# Editing a nanobody against a putative quinol monooxygenase

Target, a putative quinol monooxygenase from Chloracidobacterium: MTPDGPVAIMVRLTARPGCEEKVLGAVSALIEPIRQHPHCLYYDFHVRADDPACFVSYEVWTSLENFRTHLASPFIAALQESARELLEYPLAYDILYSVKPARAGETVPFAEGTQLS

Starting binder, a 126-residue nanobody: QVQLQESGGGLVQAGGSLRLSCAASGGTSSIKTMAWFRQAPGKAREFAAGITLDVEITDYEDSVKGRFTISRDNAKNTMYLQMNSLKPEDTAVYYCAAVPRNWLFPGRVNEDYDYWGKGTQVTVSS

Structure prediction before any mutation:
Amino acid sequence: MTPDGPVAIMVRLTARPGCEEKVLGAVSALIEPIRQHPHCLYYDFHVRADDPACFVSYEVWTSLENFRTHLASPFIAALQESARELLEYPLAYDILYSVKPARAGETVPFAEGTQLS
Amino acid sequence: QVQLQESGGGLVQAGGSLRLSCAASGGTSSIKTMAWFRQAPGKAREFAAGITLDVEITDYEDSVKGRFTISRDNAKNTMYLQMNSLKPEDTAVYYCAAVPRNWLFPGRVNEDYDYWGKGTQVTVSS
Repeated sequence: MTPDGPVAIMVRLTARPGCEEKVLGAVSALIEPIRQHPHCLYYDFHVRADDPACFVSYEVWTSLENFRTHLASPFIAALQESARELLEYPLAYDILYSVKPARAGETVPFAEGTQLS
Repeated sequence: QVQLQESGGGLVQAGGSLRLSCAASGGTSSIKTMAWFRQAPGKAREFAAGITLDVEITDYEDSVKGRFTISRDNAKNTMYLQMNSLKPEDTAVYYCAAVPRNWLFPGRVNEDYDYWGKGTQVTVSS
């Protein structure tokens, strides 16, 4: 089942022992370029509180097809090649669909309580 | 348990084409990544092509890029490898491999895969 609207993706990276700082640097450098992608609605990386070798992205894309196109880009292909040396396992991921999907053209909320300046 | 069965191997002259099939059965809804590996005589089994099933991202070893195409028929739980412009160096036993882990890109080493077929022989004569 592939809904046509926005899709959330979680990607999990596990750094090889001793590569944690290199992976942190690499994922930090990805955030702003990917946030500028016209089909990326949200993108951030996190480190797990209980495992400093495990990094987790949360991403929202306008559609699964646009996410697939992003994955097939030369930008990502180059990163995947260098990542094989730093990561313990291939990249794991989950595809998530909202239980209450936004209508087309609506902003997908990322935080409650964001507010008054 | 997941079982994989390859077919479509055979003898072909250089420059020819073959299409390999890998039929999966037994608990196949858990499979998330599939690949073709090949083992030439006297060599280690090496990655040739792979595909992740949910996002359908493909990857190819450099020596086969542009000549081989991996694809899948989701309705039949069957993966294919279309091999064009075959060379004698492509002579090998080709193995289908599968794993239930949900990876963004196919793994490239033997240890990334849990299930293996028995292999099908491809022989390319000059």

The target site spans helical residues, including L71, Q80 and R84, a strand carrying L91, A92 and Y93, and a loop containing E88 and P90. The nanobody approaches with its CDR2 and CDR3 loops.

Numbering is sequential along each chain rather than by an antibody scheme, and residues below belong to the binder unless marked as the target's. Every structure and effect on binding described here is computed, not measured. Each round edits the parent sequence, meaning the best design so far.

## Round 1: V55H/W103I/F105L

Q: Would V55H/W103I/F105L make a stronger or weaker candidate for binding?

A: Far weaker, by prediction, so the parent sequence stays. In CDR2, V55 rests against target F67, L71 and Y93. In CDR3, W103 covers target P90 and L91, while F105 meets target I76, Q80 and L91. Adding a polar ring and shrinking two aromatics may spoil this largely hydrophobic fit, but the variant cannot be placed reliably.

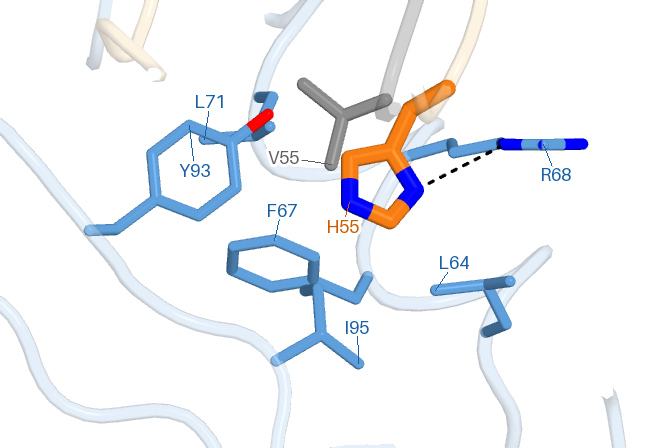
V55H, with the old side chain gray, the new one orange, and target residues including F67, L71 and Y93 blue. Dashes in these pictures mark polar contacts in a single prediction; some don't hold up in repeat predictions, and the text doesn't count them.

## Round 2: P100K/P106F

Q: Does the nanobody bind better with P100K/P106F?

A: No, it is predicted to bind worse, and the pair is dropped. Neither CDR3 proline has a steady target partner. K100 has none either, and F106 only grazes target R84 and P90. Elsewhere, V55 trades target F67 and Y93 for target R68, F105 reaches target A83, and N102 loses a hydrogen bond to target Y93. Replacing rigid prolines may reshape the loop.

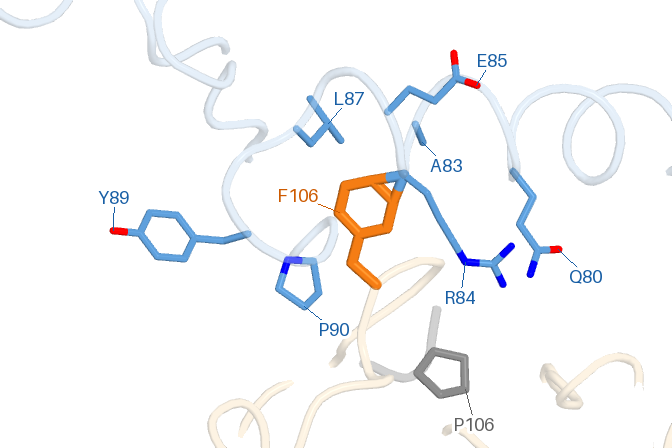
P106F near target R84 and P90, with the old binder laid onto the new pose.

## Round 3: W103L/R108K

Q: Should W103L/R108K bind worse than the parent sequence?

A: Yes, modelled binding is worse, so the parent sequence stands. Leucine offers less surface than tryptophan to target P90 and L91. R108, also in CDR3, lies against the like-charged target R84, and lysine keeps that positive charge. Without a trustworthy pose for the variant, the cause remains open.

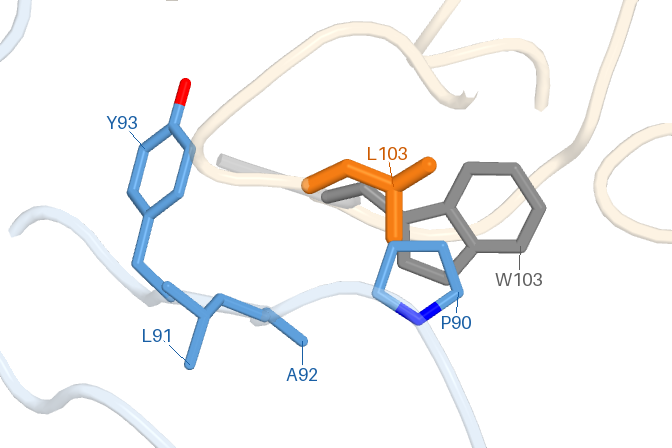
W103L beside target P90, L91, A92 and Y93.

## Round 4: D54P/D59F/F105I

Q: How would D54P/D59F/F105I change engagement with the target?

A: It greatly weakens predicted engagement and is discarded. In CDR2, D54 only brushes target Y93 and I95, but D59 forms a salt bridge with target R84 that phenylalanine cannot make. F105I removes the ring lying against target I76, Q80 and L91. Either loss could matter, as could proline's backbone constraint, but no dependable pose emerges.

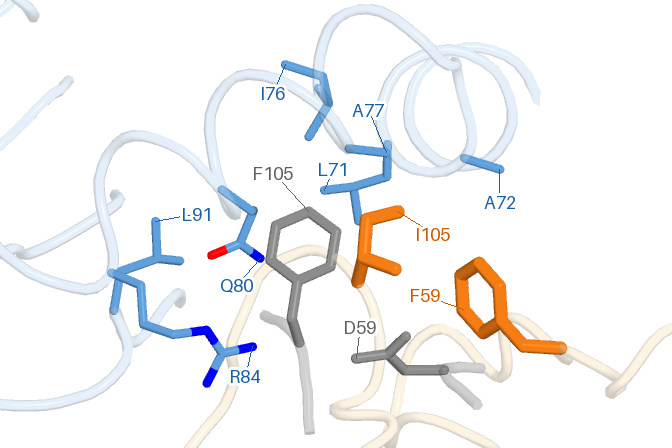
F105I and D59F with target I76, Q80, R84 and L91.

## Round 5: W103L/P106F/Y113D

Q: Is W103L/P106F/Y113D affinity-enhancing, affinity-reducing or neutral?

A: Affinity-enhancing, as computed, and all three CDR3 edits join the parent sequence. L103 keeps tryptophan's contact with target P90 and exchanges target L91 for A92. Unlike the proline, F106 also lies against target P90 and makes a backbone hydrogen bond with target R84. Position 113 has no steady partner before or after.

Hydrophobic cover around target P90 plausibly helps. Yet W103L and P106F each appeared in a losing combination, so context seems important, and no single edit earns the credit.

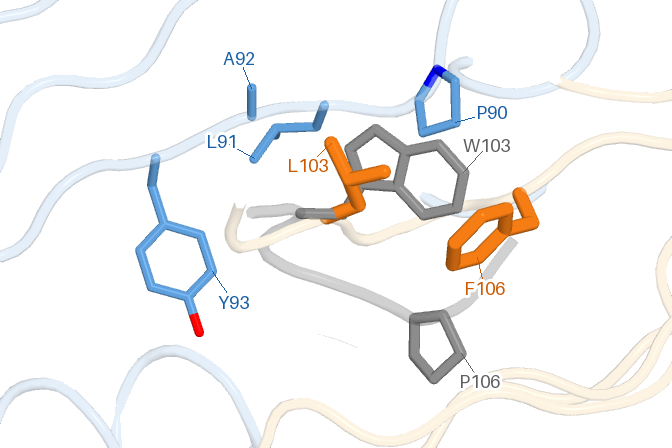
W103L and P106F with target P90, L91, A92 and Y93.

## Round 6: P100K

Q: Is P100K likely to make the binder stickier?

A: Yes, it is predicted to be stickier, and K100 is carried forward. Neither proline nor lysine holds a target contact here, but R108 gains a salt bridge with target E88. The effect looks indirect, perhaps through a shift in CDR3. This edit was part of the losing pair in round 2, so its benefit may depend on the surrounding loop.

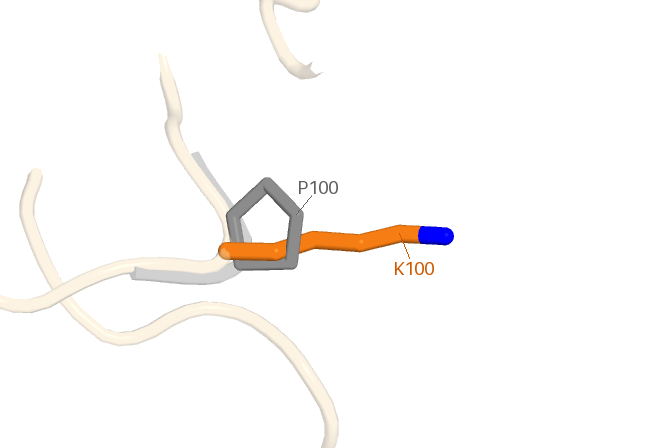
P100K, with no target residue close enough to draw.

## Round 7: I57F/F105Y/F106S

Q: Would I57F/F105Y/F106S be a stronger or weaker candidate?

A: Weaker, the prediction suggests, and it is set aside. In CDR2, F57 meets target L71 and A72 just as isoleucine does. Y105 leaves target Q80, A83 and L91 for target P90, while S106 gives up target P90 and R84 to hydrogen-bond with target Q80. The salt bridge from D59 to target R84 also disappears. The added hydroxyls may favor an arrangement that fits the target helix less well.

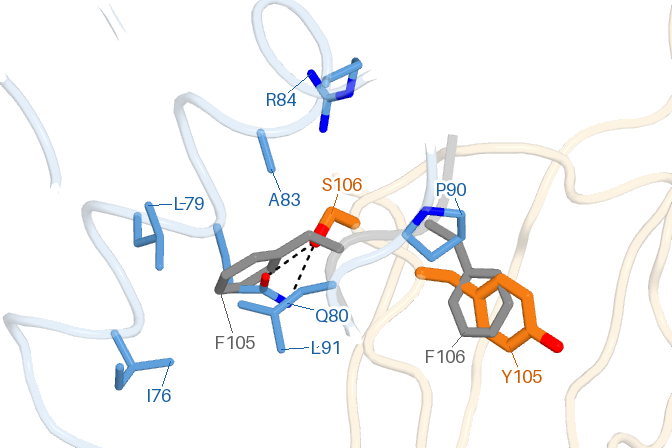
F105Y and F106S among target Q80, A83, R84, P90 and L91.

## Round 8: E56D

Q: Does the nanobody bind better with E56D?

A: No, predicted binding is about the same, and the parent sequence is unchanged. This CDR2 edit shortens the side chain while keeping its negative charge. Neither version has a lasting target contact, which fits the result.

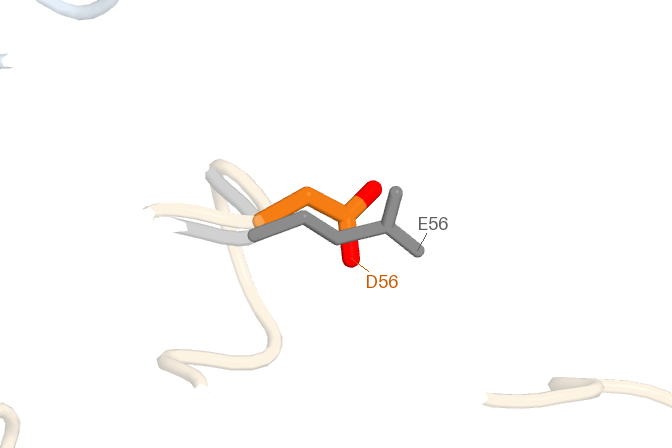
E56D, with no target residue within drawing range.

## Round 9: F106K/G107K/R108K

Q: Should F106K/G107K/R108K bind worse than the parent sequence?

A: Yes, it is expected to bind far worse and is rejected. In the parent sequence, F106 covers target P90, G107 skims it, and R108 pairs with target E88. The variant has no reliable pose. Consecutive lysines remove a ring, restrict a flexible glycine position and add positive charge near target R84, any of which might hurt.

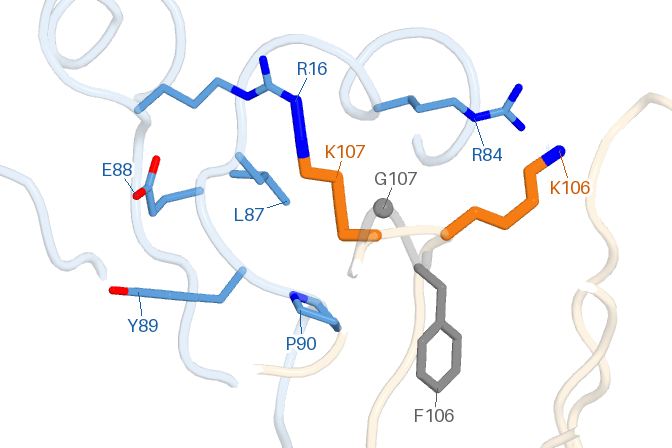
F106K and G107K near target R16, R84, E88 and P90.

## Round 10: E56D/D114F

Q: How would E56D/D114F change engagement?

A: It strengthens modelled engagement, and both edits are kept. Neither position steadily touches the target before or after. Elsewhere, V109 settles against target P90, and D62 no longer sits near the like-charged target E81, although R101 and R108 approach target R12 and R16, respectively.

Since E56D alone was neutral on the same parent sequence, the CDR3 edit D114F probably drives the gain, alone or with D56, perhaps by repositioning the loop.

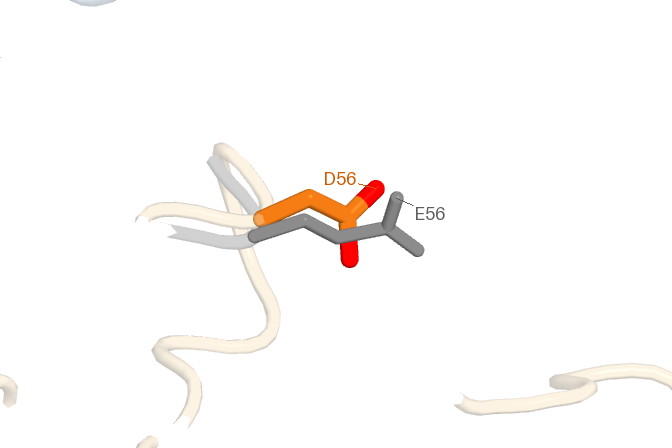
E56D, with no target residue near enough to show.

## Round 11: F105I/F106V

Q: Is F105I/F106V affinity-enhancing, affinity-reducing or neutral?

A: Strongly affinity-reducing, by prediction, so both phenylalanines stay. F105 nestles among target L79, Q80, A83 and L91, and F106 covers target P90. Smaller, beta-branched side chains remain hydrophobic but may lack the reach to fill these spaces. The variant's placement is too uncertain to confirm this.

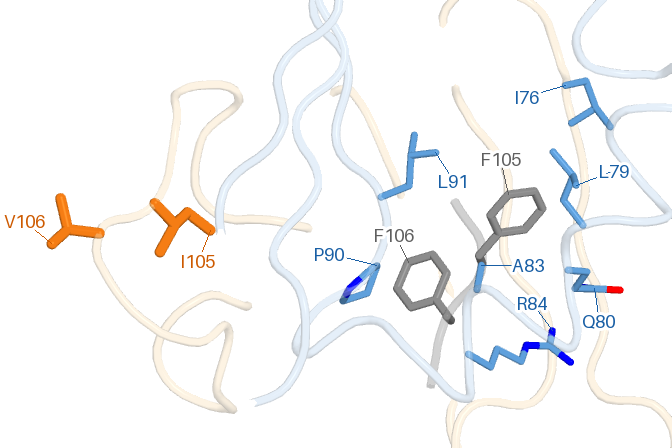
F105I and F106V near target L79, Q80, A83, P90 and L91, with the variant laid onto the earlier design's pose.

## Round 12: D59V

Q: Is D59V likely to make the binder stickier?

A: No, it is computed to be far less sticky, and D59 stays. Aspartate hydrogen-bonds with target Q80 and forms a salt bridge with target R84. Valine can do neither and merely grazes target Q80. Hydrogen bonds from T52 to target Y93 and from Y60 to target Q80 also vanish. New hydrophobic contacts by V55 and F105 apparently cannot compensate, so this single edit points to D59 as a polar anchor.

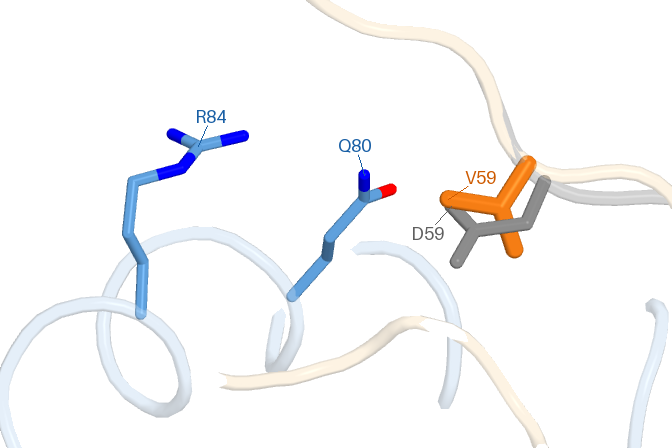
D59V beside target Q80 and R84.

## Round 13: R101W/N102Y

Q: Would R101W/N102Y be a stronger or weaker candidate?

A: Much weaker in the prediction, so neither CDR3 edit is kept. W101 removes a positive charge near target R12 but only brushes target A92 and D94. Y102 retains the backbone-to-backbone bond with target Y93 and reaches target I95, yet loses asparagine's additional hydrogen bond to the target Y93 backbone. T52 and D54 also lose packing against this strand. A compact polar side chain may suit the strand edge better, though the edits are not tested separately.

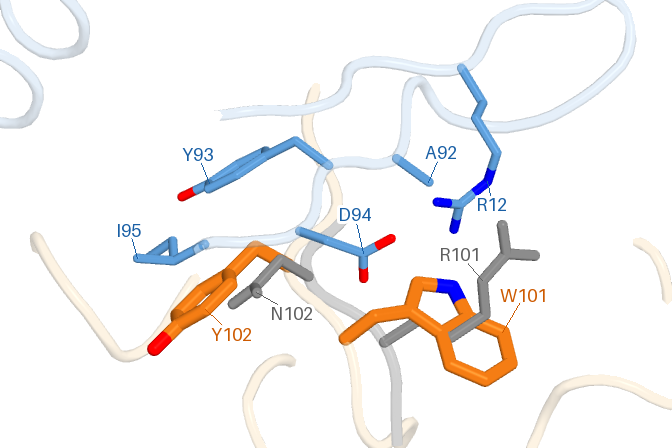
N102Y and R101W with target R12, A92, Y93, D94 and I95.

## Round 14: L103F/F106W

Q: Does the nanobody bind better with L103F/F106W?

A: No, computed binding is worse, and the parent sequence stands. F103 touches target P90 and A92 as leucine does. W106 keeps the backbone hydrogen bond with target R84 but loses target P90, and T52 loses its hydrogen bond to target Y93. The larger rings may fit less snugly around the target proline.

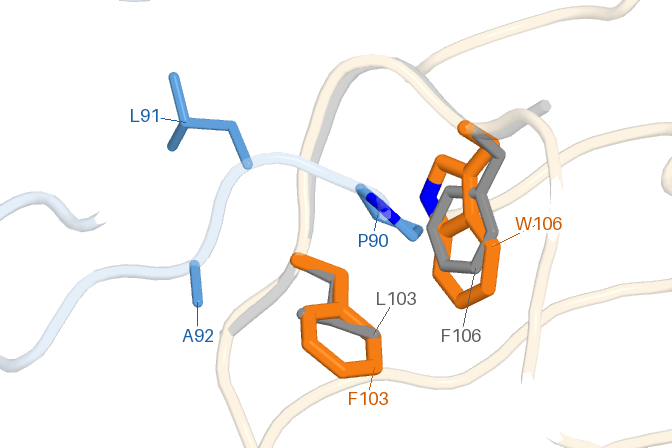
L103F and F106W beside target P90, L91 and A92.

## Round 15: V99T

Q: Should V99T bind worse than the parent sequence?

A: No, it is expected to bind about equally, and V99 is retained. Threonine adds a hydroxyl in a similar shape, and neither residue steadily contacts the target from this CDR3 position. Y60 loses its backbone hydrogen bond with target Q80, and F105 loses target L79, apparently at little cost.

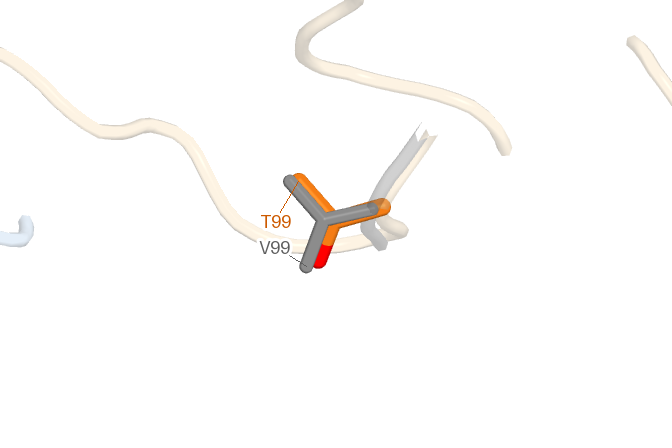
V99T, with no target residue close enough to appear.

## The final design

The overall best comes from round 10 and carries E56D/P100K/W103L/P106F/Y113D/D114F. It is predicted to bind far better than the start, with a confidently modelled interface.

Final sequence: QVQLQESGGGLVQAGGSLRLSCAASGGTSSIKTMAWFRQAPGKAREFAAGITLDVDITDYEDSVKGRFTISRDNAKNTMYLQMNSLKPEDTAVYYCAAVKRNLLFFGRVNEDDFYWGKGTQVTVSS

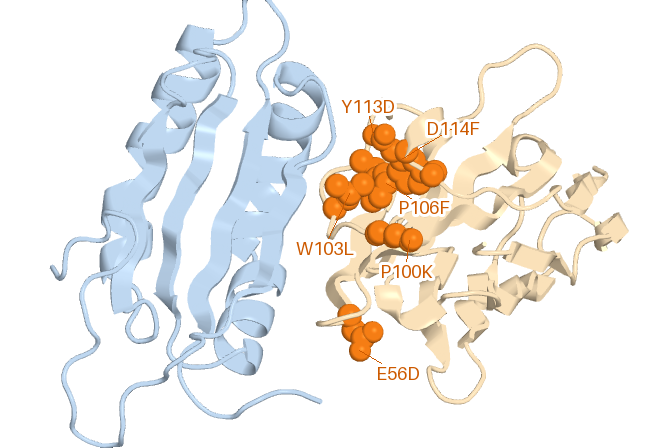
The whole final complex, with the target pale blue, the binder pale orange and side chains that differ from the start as orange spheres.

## What this target wants from a binder

The predictions favor aspartate at position 59, facing target Q80 and R84, with framework residues Y60, D62 and K65 extending that polar network. Along the target strand, they favor compact N102 bonding to target Y93, beside L104, which pairs its backbone with target L91.

Hydrophobic side chains carry much of the rest. V55 and I57 lie on the helix spanning target L64 to A72, F105 sits between target L79, A83 and L91, and L103, F106 and V109 surround target P90. Nearby, R108 supplies a positive partner for target E88. K100 and F114 appear to help indirectly.

The clearest change to avoid is a hydrophobic replacement for D59. On evidence from combined edits, the predictions also disfavor replacing either phenylalanine at 105 or 106, placing bulky aromatics at 101 and 102, and running lysines through 106 to 108.